Antibody side chains at a charged helical site on a TriTu immunity protein

This site poses a problem of mixed chemistry. Its largely helical surface sets lysine, arginine and acidic side chains right beside leucines and isoleucines, so a binder has to cover nonpolar patches without stranding the charges around them. The target is a TriTu family immunity protein from Clostridium beijerinckii, possibly a single domain of it, and the binder is an antibody Fv. Nothing here rests on measured binding: every structure and outcome is a prediction.

Target sequence: MHNIFRNWIKEKRNELLKLGVIVEICDFSNEKYKESPDPAQRIYLDTDFYTASICVWESGQMDVQIINISTGEQILYDYKDNLGKDIDFNIILKPYIDKIVEYPKEYKKKF

Starting Fv: VH: EVQLLESGGGLEQPGGSLRLSCVVSGFTVRRMVVNWVRQAPGKGLEWVAIIQYGTNDKYHADSVKGRFTISRDDSKNTLFLQMNNLRAEDTAVYYCTTYGFSKDRKISFFWGQGTLVTVSS VL: DIVMTQSPLSLPVSPGEPASISCRSTQSADFFLGYSLDWYLQKPGQSPQLLIYLASRRASGVPDRFSGSGSGTYFTLKISRVEAEDFGVYYCVQDKNNRYTFGQGTKLEIK

In silico complex, binder last:
């Protein structure tokens, strides 16, 4: 599961950059996660106004956190205990990507 | 001011080698998606190779795989294309092209002026 | 492998007329808030320049007479009124999975 997520983000990060989303893929140098009974892949997604963290475990667990950078407010936290077998991360992650690429309500009023 | 300047093109025989350079000024290549794209005389554009931003992950077109190698020297802010075992069909203008965030936090796209590679016996 | 087919291959127009160029792909360009399909213009004797990215977003400095639309496997570039500087060869590009695939080009030429 986590390896499928890692491959997915490696394929999509250039396209996400075109949306204004800068991707950081965590733990490339840390071999500890390879020995874990439930290994994981975490990424960070940054835009001008939000930072997000998405983690996917081999077991099919996922968490998502979105924070407004200027206020420090947690906008969203979602946890899924089982993503299932027929995974499409384009579908699963779309609502979170949509959220971080939009401007905050107060910023939109000024523009 | 952003500039991409290709060099290293020229005339070579089949089986020979050339190394193309693209010197970049005005932004940091490690923070950009970087590509080589070529255009044979009178023909369309053909993608050659890419390096992802912030990593050393590299991908090559099937037509050049095993013969060409893209690389990036971050200390010199320079992109390279090592071309080995050249063939007549490699004759083209070679462009370096990049995209990424500039200092004003906008997505920006750049192309060099190209360097001509001619492979003939 | 992806094949990108442009139509028409040659499009004679007079300045002031509208123009429309299509691009068809053997593989869907689907991506989040758009499609991984870009449009380039190469003017005579010049390097290519980006016009449209993610199917419908204008690059910086591109006039609003250029618009992109489409979905899935079929995309259209439209020029509402052709200007003298618009003549040249237009390419569509699918930027997917760390690979680019160019269409064969459409030459926009003076009628």
């Amino acid at each position: 599961m986590h390896n499928i997520f890692r491959n997915w983000i490696k394929e999509k990060r250039n396209e996400l950059l075109k949306l204004g989303v800068i991707v950081e893929i965590c733990d490339f140098s840390n071999e500890k996660y390879k020995e874990s009974p439930d290994p994981a892949q975490r990424i960070y997604l940054d835009t001008d106004f939000y930072t997000a963290s998405i983690c996917v475990w081999e077991s099919g667990q996922m968490d998502v956190q979105i924070i407004n950078i200027s206020t420090g407010e947690q906008i969203l936290y979602d946890y899924k205990d089982n993503l299932g077998k027929d995974i499409d991360f384009n579908i699963i992650l779309k609502p979170y990507i949509d959220k971080i690429v939009e401007y905050p309500k107060e910023y939109k009023k000024k523009f | 001011e952003v500039q991409l300047l290709e060099s290293g093109g020229g005339l070579e025989q089949p089986g020979g080698s050339l190394r193309l350079s693209c010197v970049v000024s005005g932004f940091t290549v490690r923070r950009m998606v970087v590509n080589w794209v070529r255009q044979a005389p009178g023909k369309g554009l053909e993608w050659v190779a890419i390096i992802q931003y912030g990593t050393n992950d590299k991908y090559h077109a099937d037509s050049v795989k095993g013969r060409f190698t893209i690389s990036r020297d971050d200390s010199k802010n320079t992109l390279f294309l090592q071309m080995n075992n050249l063939r007549a069909e490699d004759t083209a203008v070679y462009y370096c092209t990049t995209y990424g965030f500039s200092k004003d936090r906008k997505i920006s796209f750049f192309w060099g002026q190209g360097t001509l590679v001619t492979v003939s016996s | 492998d992806i094949v990108m087919t442009q139509s028409p291959l040659s499009l004679p127009v007079s300045p002031g007329e509208p123009a429309s160029i299509s691009c068809r792909s053997t593989q869907s360009a689907d991506f989040f808030l758009g499609y991984s399909l870009d449009w380039y213009l190469q003017k005579p004797g010049q390097s290519p320049q980006l016009l449209i990215y993610l199917a419908s977003r204008r690059a910086s400095g591109v006039p609003d007479r250029f618009s992109g639309s489409g979905s899935g496997t079929y995309f259209t570039l439209k020029i509402s009124r052709v200007e003298a500087e618009d003549f040249g060869v237009y390419y569509c590009v699918q930027d997917k999975n760390n690979r680019y695939t160019f269409g064969q080009g459409t030459k926009l030429e003076i009628k």

H: and L: mark the antibody's heavy and light chains, and residues without a prefix belong to the target. Numbering runs sequentially along each chain. Each round is built on, and compared with, the incumbent, meaning the best design so far.

Round 1. The substitution is H:Tyr53→Asp in CDR-H2. The tyrosine lies against Arg13 and Leu17, hydrogen-bonds to the Val23 backbone, and bonds to Arg13 through its own backbone. Predicted affinity is far lower, and the starting design stays. Aspartate keeps the backbone bond and forms a salt bridge with Arg13, but loses Leu17 and Val23. An exposed ion pair probably cannot repay the loss of a long side chain covering Leu17.

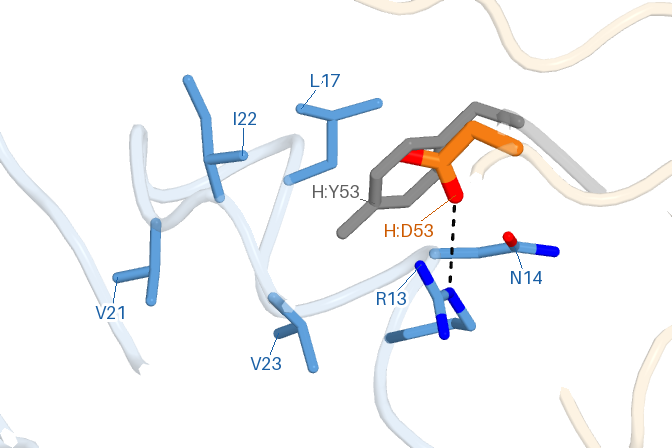
H:Tyr53→Asp near Arg13, Leu17 and Val23, with the old side chain gray, the new one orange and target residues blue. Each close-up shows one of several predicted models, with close polar atoms joined by dashes; some don't hold up in repeat predictions, and the text doesn't count them.

Round 2. H:Phe101→Leu replaces a CDR-H3 ring that rests on Leu17, Gly20 and Ile22. The variant outperforms the start in silico and becomes the incumbent. Leucine touches the same residues, while H:Arg105 gains contact with Ile22 and Thr47. A smaller aliphatic group may fit this nonpolar patch more easily and let the neighboring loop settle closer.

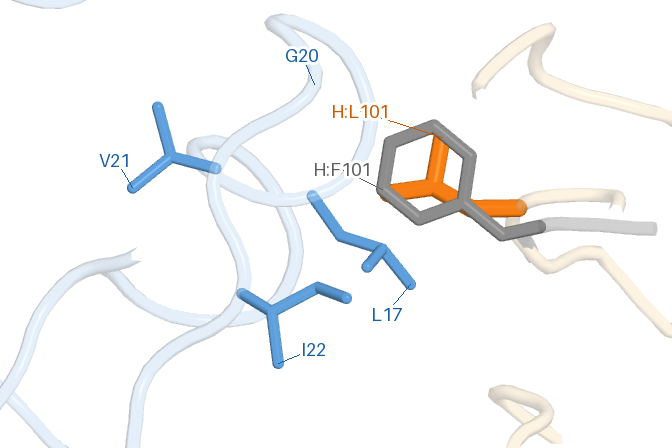
H:Phe101→Leu beside Leu17, Gly20 and Ile22.

Round 3. In CDR-L1, L:Leu33→Ser shortens a side chain that touches Asp98 and Val101. Predicted affinity is about the same, so the substitution is set aside. Serine gives up those contacts and hydrogen-bonds to Asp98 through its backbone, apparently an even trade.

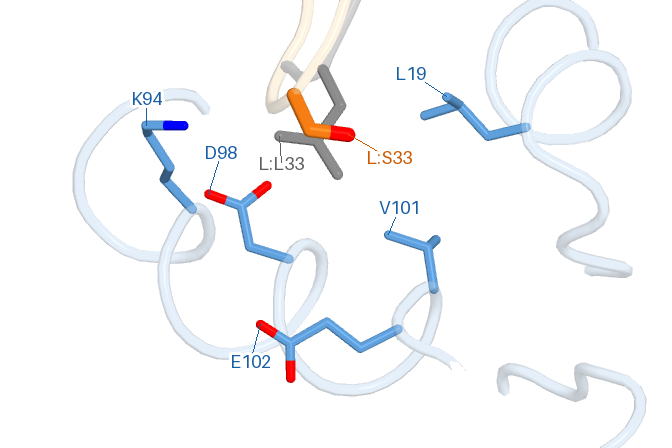
L:Leu33→Ser with Lys94, Asp98 and Val101.

Round 4. H:Phe109→Leu and L:Phe32→Ile each remove an aromatic ring. The first lies against Lys18, and the second sits among Trp8, Leu16, Asn90, Lys94 and Ile97. The pair underperforms in silico and is dropped. H:Leu109 has no lasting hold on the target, and L:Ile32 keeps most of the ring's neighbors but not Leu16. Shorter reach is a plausible cost at either position.

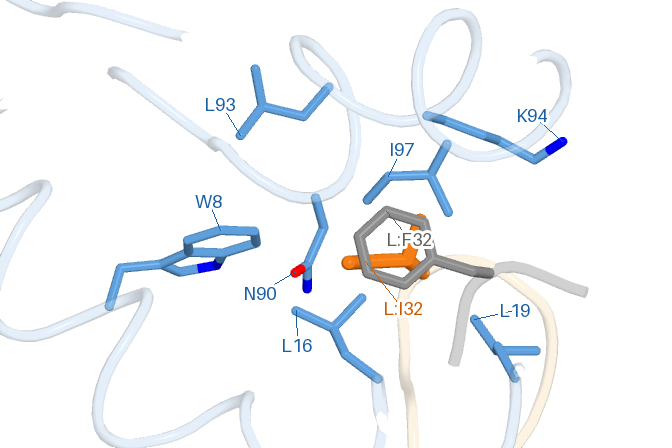
L:Phe32→Ile among Trp8, Leu16, Asn90, Lys94 and Ile97.

Round 5. H:Tyr53→Arg is combined with H:Arg105→Gln. The tyrosine spans Arg13, Leu17 and Val23, while H:Arg105 forms a salt bridge with Asp48, bonds to the Asp46 backbone and touches Ile22 and Thr47. The design performs about level with the incumbent in silico and is not kept. H:Arg53 retains only Leu17, and H:Gln105 only a contact with Asp48. New interactions elsewhere, including a salt bridge from H:Asp57 to Arg13, may compensate. Arginine's long stem may also cover Leu17 as aspartate cannot.

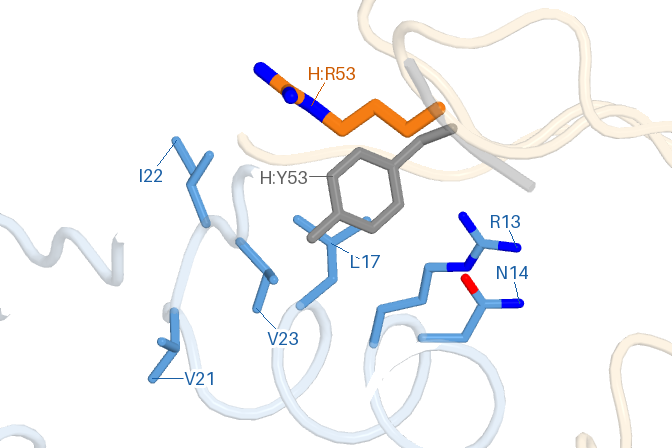
H:Tyr53→Arg near Arg13, Leu17 and Val23.

Round 6. L:Leu33→Phe enlarges the side chain next to Asp98 and Val101. Predicted affinity is essentially unchanged, and leucine stays. The ring lies against Leu19 and Ile97 instead, while neighboring L:Phe32 loses Leu16. With serine and phenylalanine both neutral, this position seems tolerant of size.

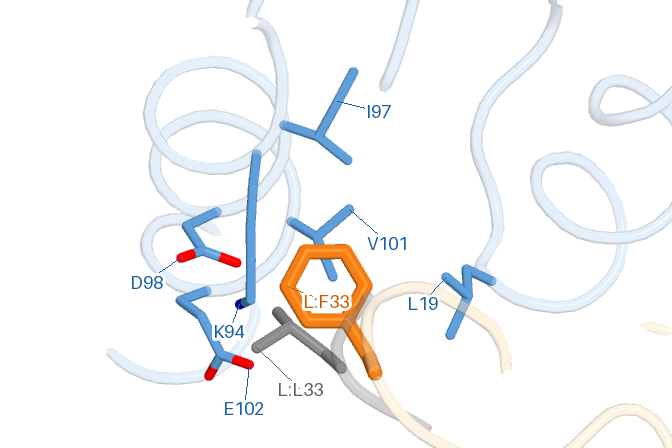
L:Leu33→Phe with Leu19, Ile97, Asp98 and Val101.

Round 7. H:Leu101→Pro alters the residue covering Leu17, Gly20 and Ile22, and L:Ser36→Gly removes a hydroxyl bonded to Glu15. Predicted affinity is lower, and neither is retained. Proline reaches only Leu17, H:Arg105 leaves Ile22 and Thr47, and glycine merely grazes Glu15. Thinner cover on the nonpolar patch, the missing hydrogen bond or altered loop geometry could each contribute.

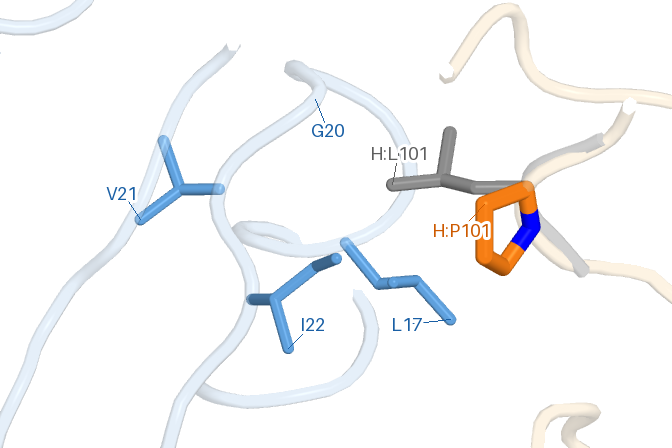
H:Leu101→Pro beside Leu17, Gly20 and Ile22.

Round 8. The light chain receives L:Phe31→Tyr, L:Tyr53→Gln and L:Lys96→Arg. L:Phe31 nestles against Lys12, Glu15, Leu16 and Leu19. Framework residue L:Tyr53 only brushes Lys18, as L:Lys96 does Lys12 and Glu15. This combination underperforms the incumbent in silico and is discarded. L:Tyr31 and L:Arg96 make no persistent contact, L:Gln53 remains marginal, and L:Ser36 loses its bond to Glu15. The added hydroxyl may be hard to accommodate near the leucines, although it is not tested alone.

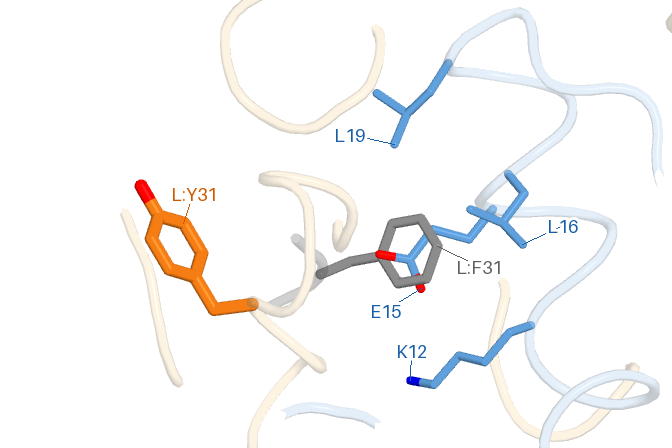
L:Phe31→Tyr with Lys12, Glu15, Leu16 and Leu19.

Round 9. L:Asn98→Asp puts a charge on a CDR-L3 residue that hydrogen-bonds to Asn14 and the Lys10 backbone. There is no clear shift in predicted affinity, and the incumbent stands. Aspartate trades those bonds for a salt bridge with Arg13, while H:Gln52 and H:Tyr99 take up bonds to Asn14. This polar network appears able to exchange partners at little cost or gain.

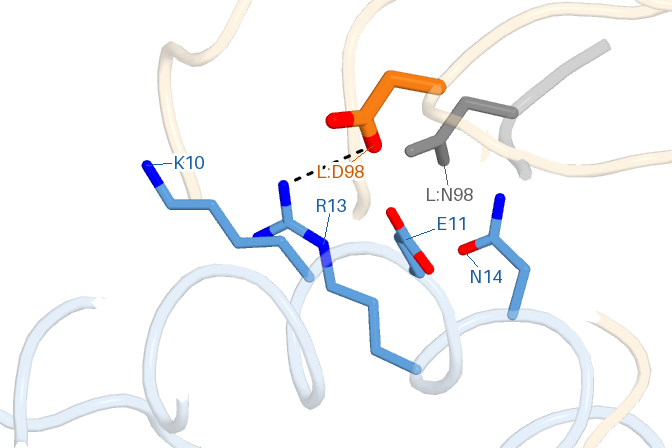
L:Asn98→Asp near Lys10, Arg13 and Asn14.

Round 10. H:Thr55→Val swaps a hydroxyl for a methyl group on a CDR-H2 residue that scarcely reaches Arg13. The two designs are about even in silico, so threonine remains. Valine is just as peripheral, which probably explains the indifference.

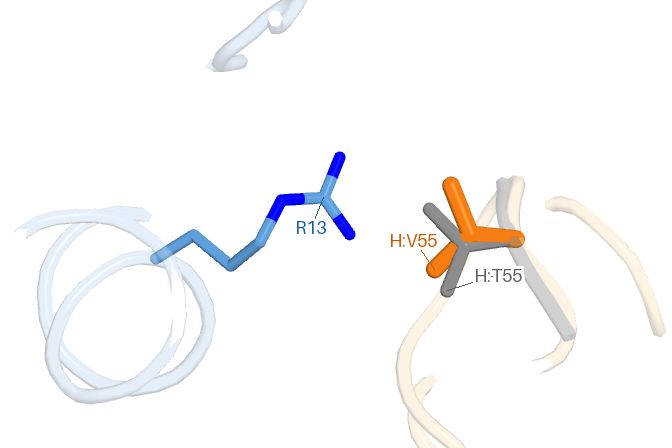
H:Thr55→Val beside Arg13.

Round 11. The substitutions are L:Asp38→Phe, L:Leu54→Trp and L:Asn98→Gln. L:Asp38 forms a salt bridge with Lys18, L:Leu54 touches Lys18 and Leu19, and L:Asn98 bonds to Lys10 and Asn14. Predicted affinity is much lower, and all are rejected. Both new rings press against Lys18, and the tryptophan also bonds to its backbone and touches Leu19. Glutamine keeps the Lys10 bond and touches Glu11 but loses Asn14. Enclosing the lysine while removing a countercharge is a likely penalty, though crowding could also matter.

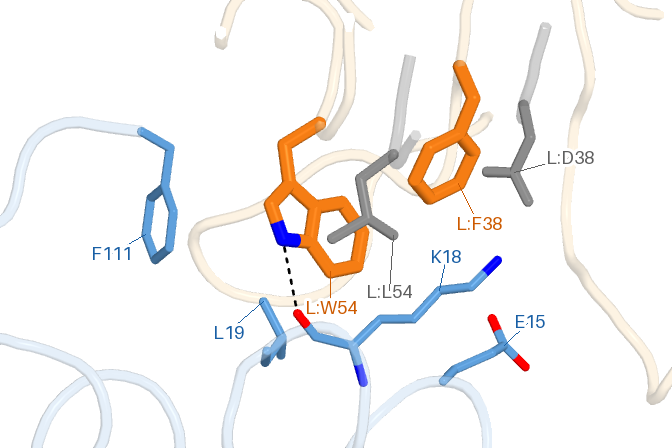
L:Leu54→Trp and L:Asp38→Phe around Glu15, Lys18 and Leu19.

Round 12. H:Tyr53→Phe, H:Tyr99→Phe and H:Phe109→Gln are made together. H:Tyr53 spans Arg13, Leu17 and Val23, H:Tyr99 covers Leu17 and Lys18, and H:Phe109 flanks Lys18. The result underperforms in silico, leaving the incumbent in place. H:Phe53 keeps Leu17 and makes a backbone bond to Asn14, but loses Arg13 and Val23. H:Phe99 keeps only Lys18, and H:Gln109 loses steady contact. H:Ile107 also leaves Leu17, and L:Asp95 comes close to the like charge of Glu15, so the cost may be spread widely.

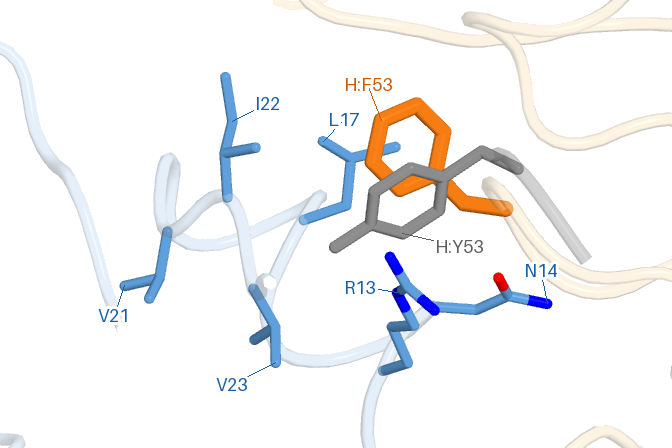
H:Tyr53→Phe near Arg13, Asn14, Leu17 and Val23.

Round 13. This round combines H:Asp104→Arg, L:Leu33→Ser and L:Asp95→Ser. H:Asp104 has no regular target partner, L:Leu33 touches Asp98 and Val101, and L:Asp95 forms a salt bridge with Lys18. Predicted affinity is higher, and all three pass into the new incumbent. H:Arg104 likewise makes no lasting contact, L:Ser33 bonds to Asp98 through its backbone, and L:Ser95 hydrogen-bonds to Glu15. H:Tyr99 also gains a bond to the Asn14 backbone. Since L:Leu33→Ser is neutral alone, the gain probably involves the other changes. Replacing an acid near Glu15 with a donor could ease repulsion while L:Asp38 still serves Lys18, but a longer-range effect of H:Arg104 cannot be excluded.

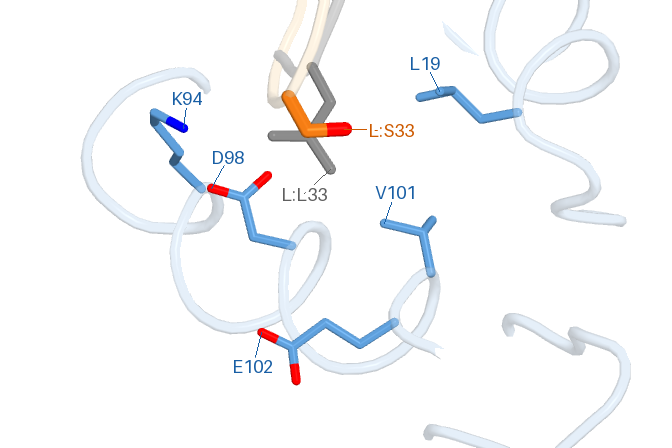
L:Leu33→Ser with Lys94, Asp98 and Val101.

Round 14. H:Gln52→Ser and H:Leu101→Val both shorten side chains. The glutamine bonds to Arg13 and the Lys10 backbone and touches Asn14, while the leucine covers Leu17, Gly20 and Ile22. The pair outperforms the incumbent in silico and takes its place. Serine hydrogen-bonds to Asn14, H:Ile50 meets the same residue, and H:Asp57 gains a salt bridge with Lys10. Valine keeps Leu17 and Ile22, although H:Arg105 loses Ile22 and its bonds to the Gly20 and Asp46 backbones. Less bulk may let CDR-H2 sit closer to the helix, but neither substitution can be credited separately.

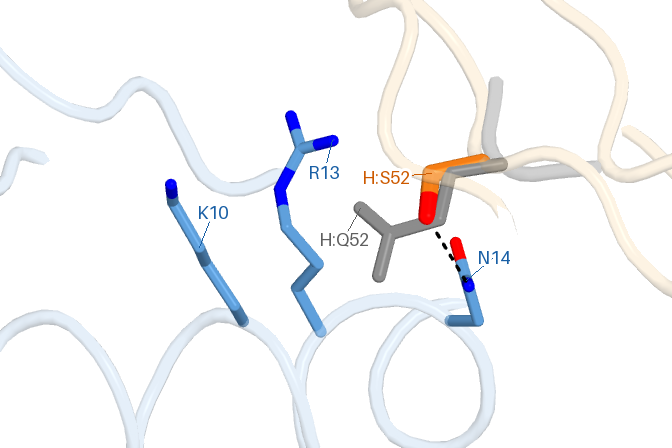
H:Gln52→Ser near Lys10, Arg13 and Asn14.

Round 15. H:Val33→Trp enlarges a CDR-H1 residue touching Asn14, and H:Thr55→Glu adds charge at the fringe near Arg13. The design underperforms by a wide margin in silico and is not carried forward. Tryptophan spreads over Arg13, Asn14 and Leu17, and glutamate touches Ile25. Meanwhile H:Ile50 and H:Ser52 lose Asn14, and H:Tyr53 loses Leu17. The large ring seems to displace its neighbors, though an acid beside an isoleucine may add to the cost.

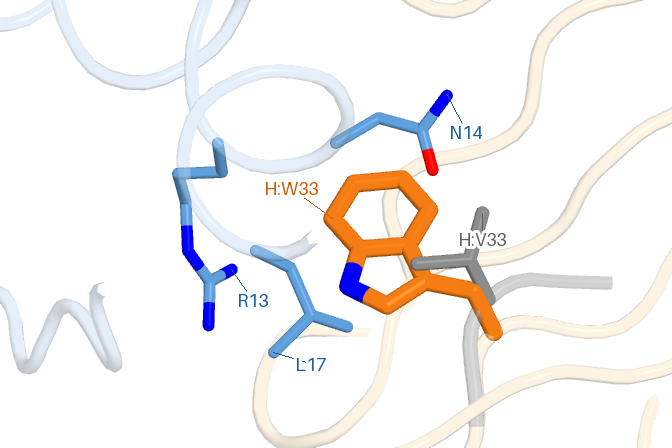
H:Val33→Trp against Arg13, Asn14 and Leu17.

Round 16. H:Tyr53→Asp is paired with L:Phe32→Arg. The tyrosine spans Arg13, Leu17 and Val23, and the phenylalanine sits among Trp8, Leu16, Lys94 and Ile97, with a backbone bond to Lys94. Predicted affinity is far lower, and the incumbent holds. The complex cannot be modelled reliably, so no new contacts can be described. A charge in the largely nonpolar pocket is plausibly unfavorable, but the aspartate alone causes a large drop in round 1 and might suffice here.

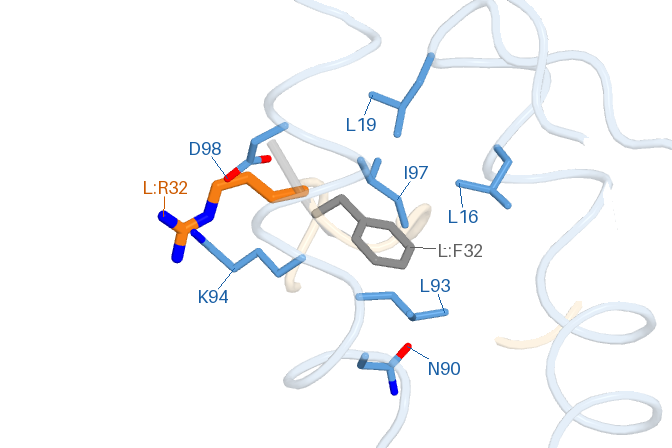
L:Phe32→Arg with Leu16, Leu93, Lys94 and Ile97.

Round 17. The substitutions are H:Ile50→Met, H:Tyr99→Ser and L:Arg57→Gly. H:Ile50 touches Asn14, H:Tyr99 lies along Asn14, Leu17 and Lys18 and bonds to the Asn14 backbone, and L:Arg57 skims Lys18 and Leu19. In silico the variant underperforms heavily, and it is dropped. Methionine keeps Asn14, but serine only grazes Leu17, glycine has no stable contact, and H:Asp57 loses its salt bridge with Lys10. The gap left by the central tyrosine is the likeliest cause, though it is not isolated.

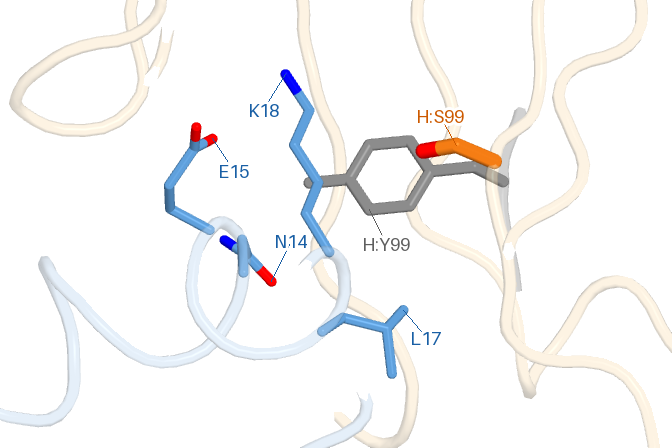
H:Tyr99→Ser near Asn14, Leu17 and Lys18.

The best design overall comes from round 14. It differs from the start by H:Gln52→Ser, H:Phe101→Val, H:Asp104→Arg, L:Leu33→Ser and L:Asp95→Ser. Its predicted affinity is far higher than that of the starting Fv, and its interface is modelled with confidence.

Final Fv: VH: EVQLLESGGGLEQPGGSLRLSCVVSGFTVRRMVVNWVRQAPGKGLEWVAIISYGTNDKYHADSVKGRFTISRDDSKNTLFLQMNNLRAEDTAVYYCTTYGVSKRRKISFFWGQGTLVTVSS VL: DIVMTQSPLSLPVSPGEPASISCRSTQSADFFSGYSLDWYLQKPGQSPQLLIYLASRRASGVPDRFSGSGSGTYFTLKISRVEAEDFGVYYCVQSKNNRYTFGQGTKLEIK

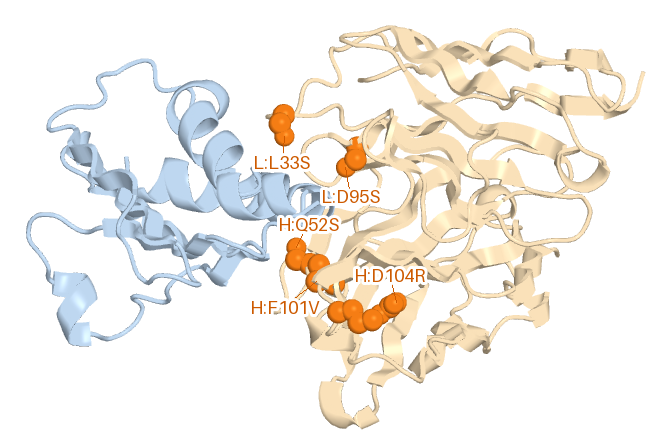
The final complex, with the target pale blue, the binder pale orange and side chains that differ from the start as orange spheres.

The predictions favor a binder that covers the nonpolar patches along the Lys10 to Leu19 helix and gives its polar residues well-placed partners. H:Tyr53 and H:Tyr99 supply long side chains over Leu17, and a modest aliphatic residue at H:101, leucine or valine, suits the patch between Leu17 and Ile22. L:Phe31 and L:Phe32 cover Leu16 and its surroundings, and H:Phe109 flanks Lys18. These rings appear worth keeping, although the evidence comes from combined substitutions.

Among the polar contacts, the favored arrangement pairs L:Asp38 with Lys18, neutral donors at L:36 and L:95 with Glu15, and small residues at H:33 and H:52 with Asn14, leaving H:Asp57 to reach Lys10. L:33 tolerates varied size, and conservative changes at H:55 and L:98 make little difference.

The clearest thing to avoid is a short acid at H:53. More tentatively, the predictions disfavor bulk crowded onto Asn14, rings that enclose Lys18 without its countercharge, a charge at L:32, and truncation of H:Tyr99. A new salt bridge alone brings no predicted gain in these rounds, whereas every improving design includes a smaller side chain that still reaches the target.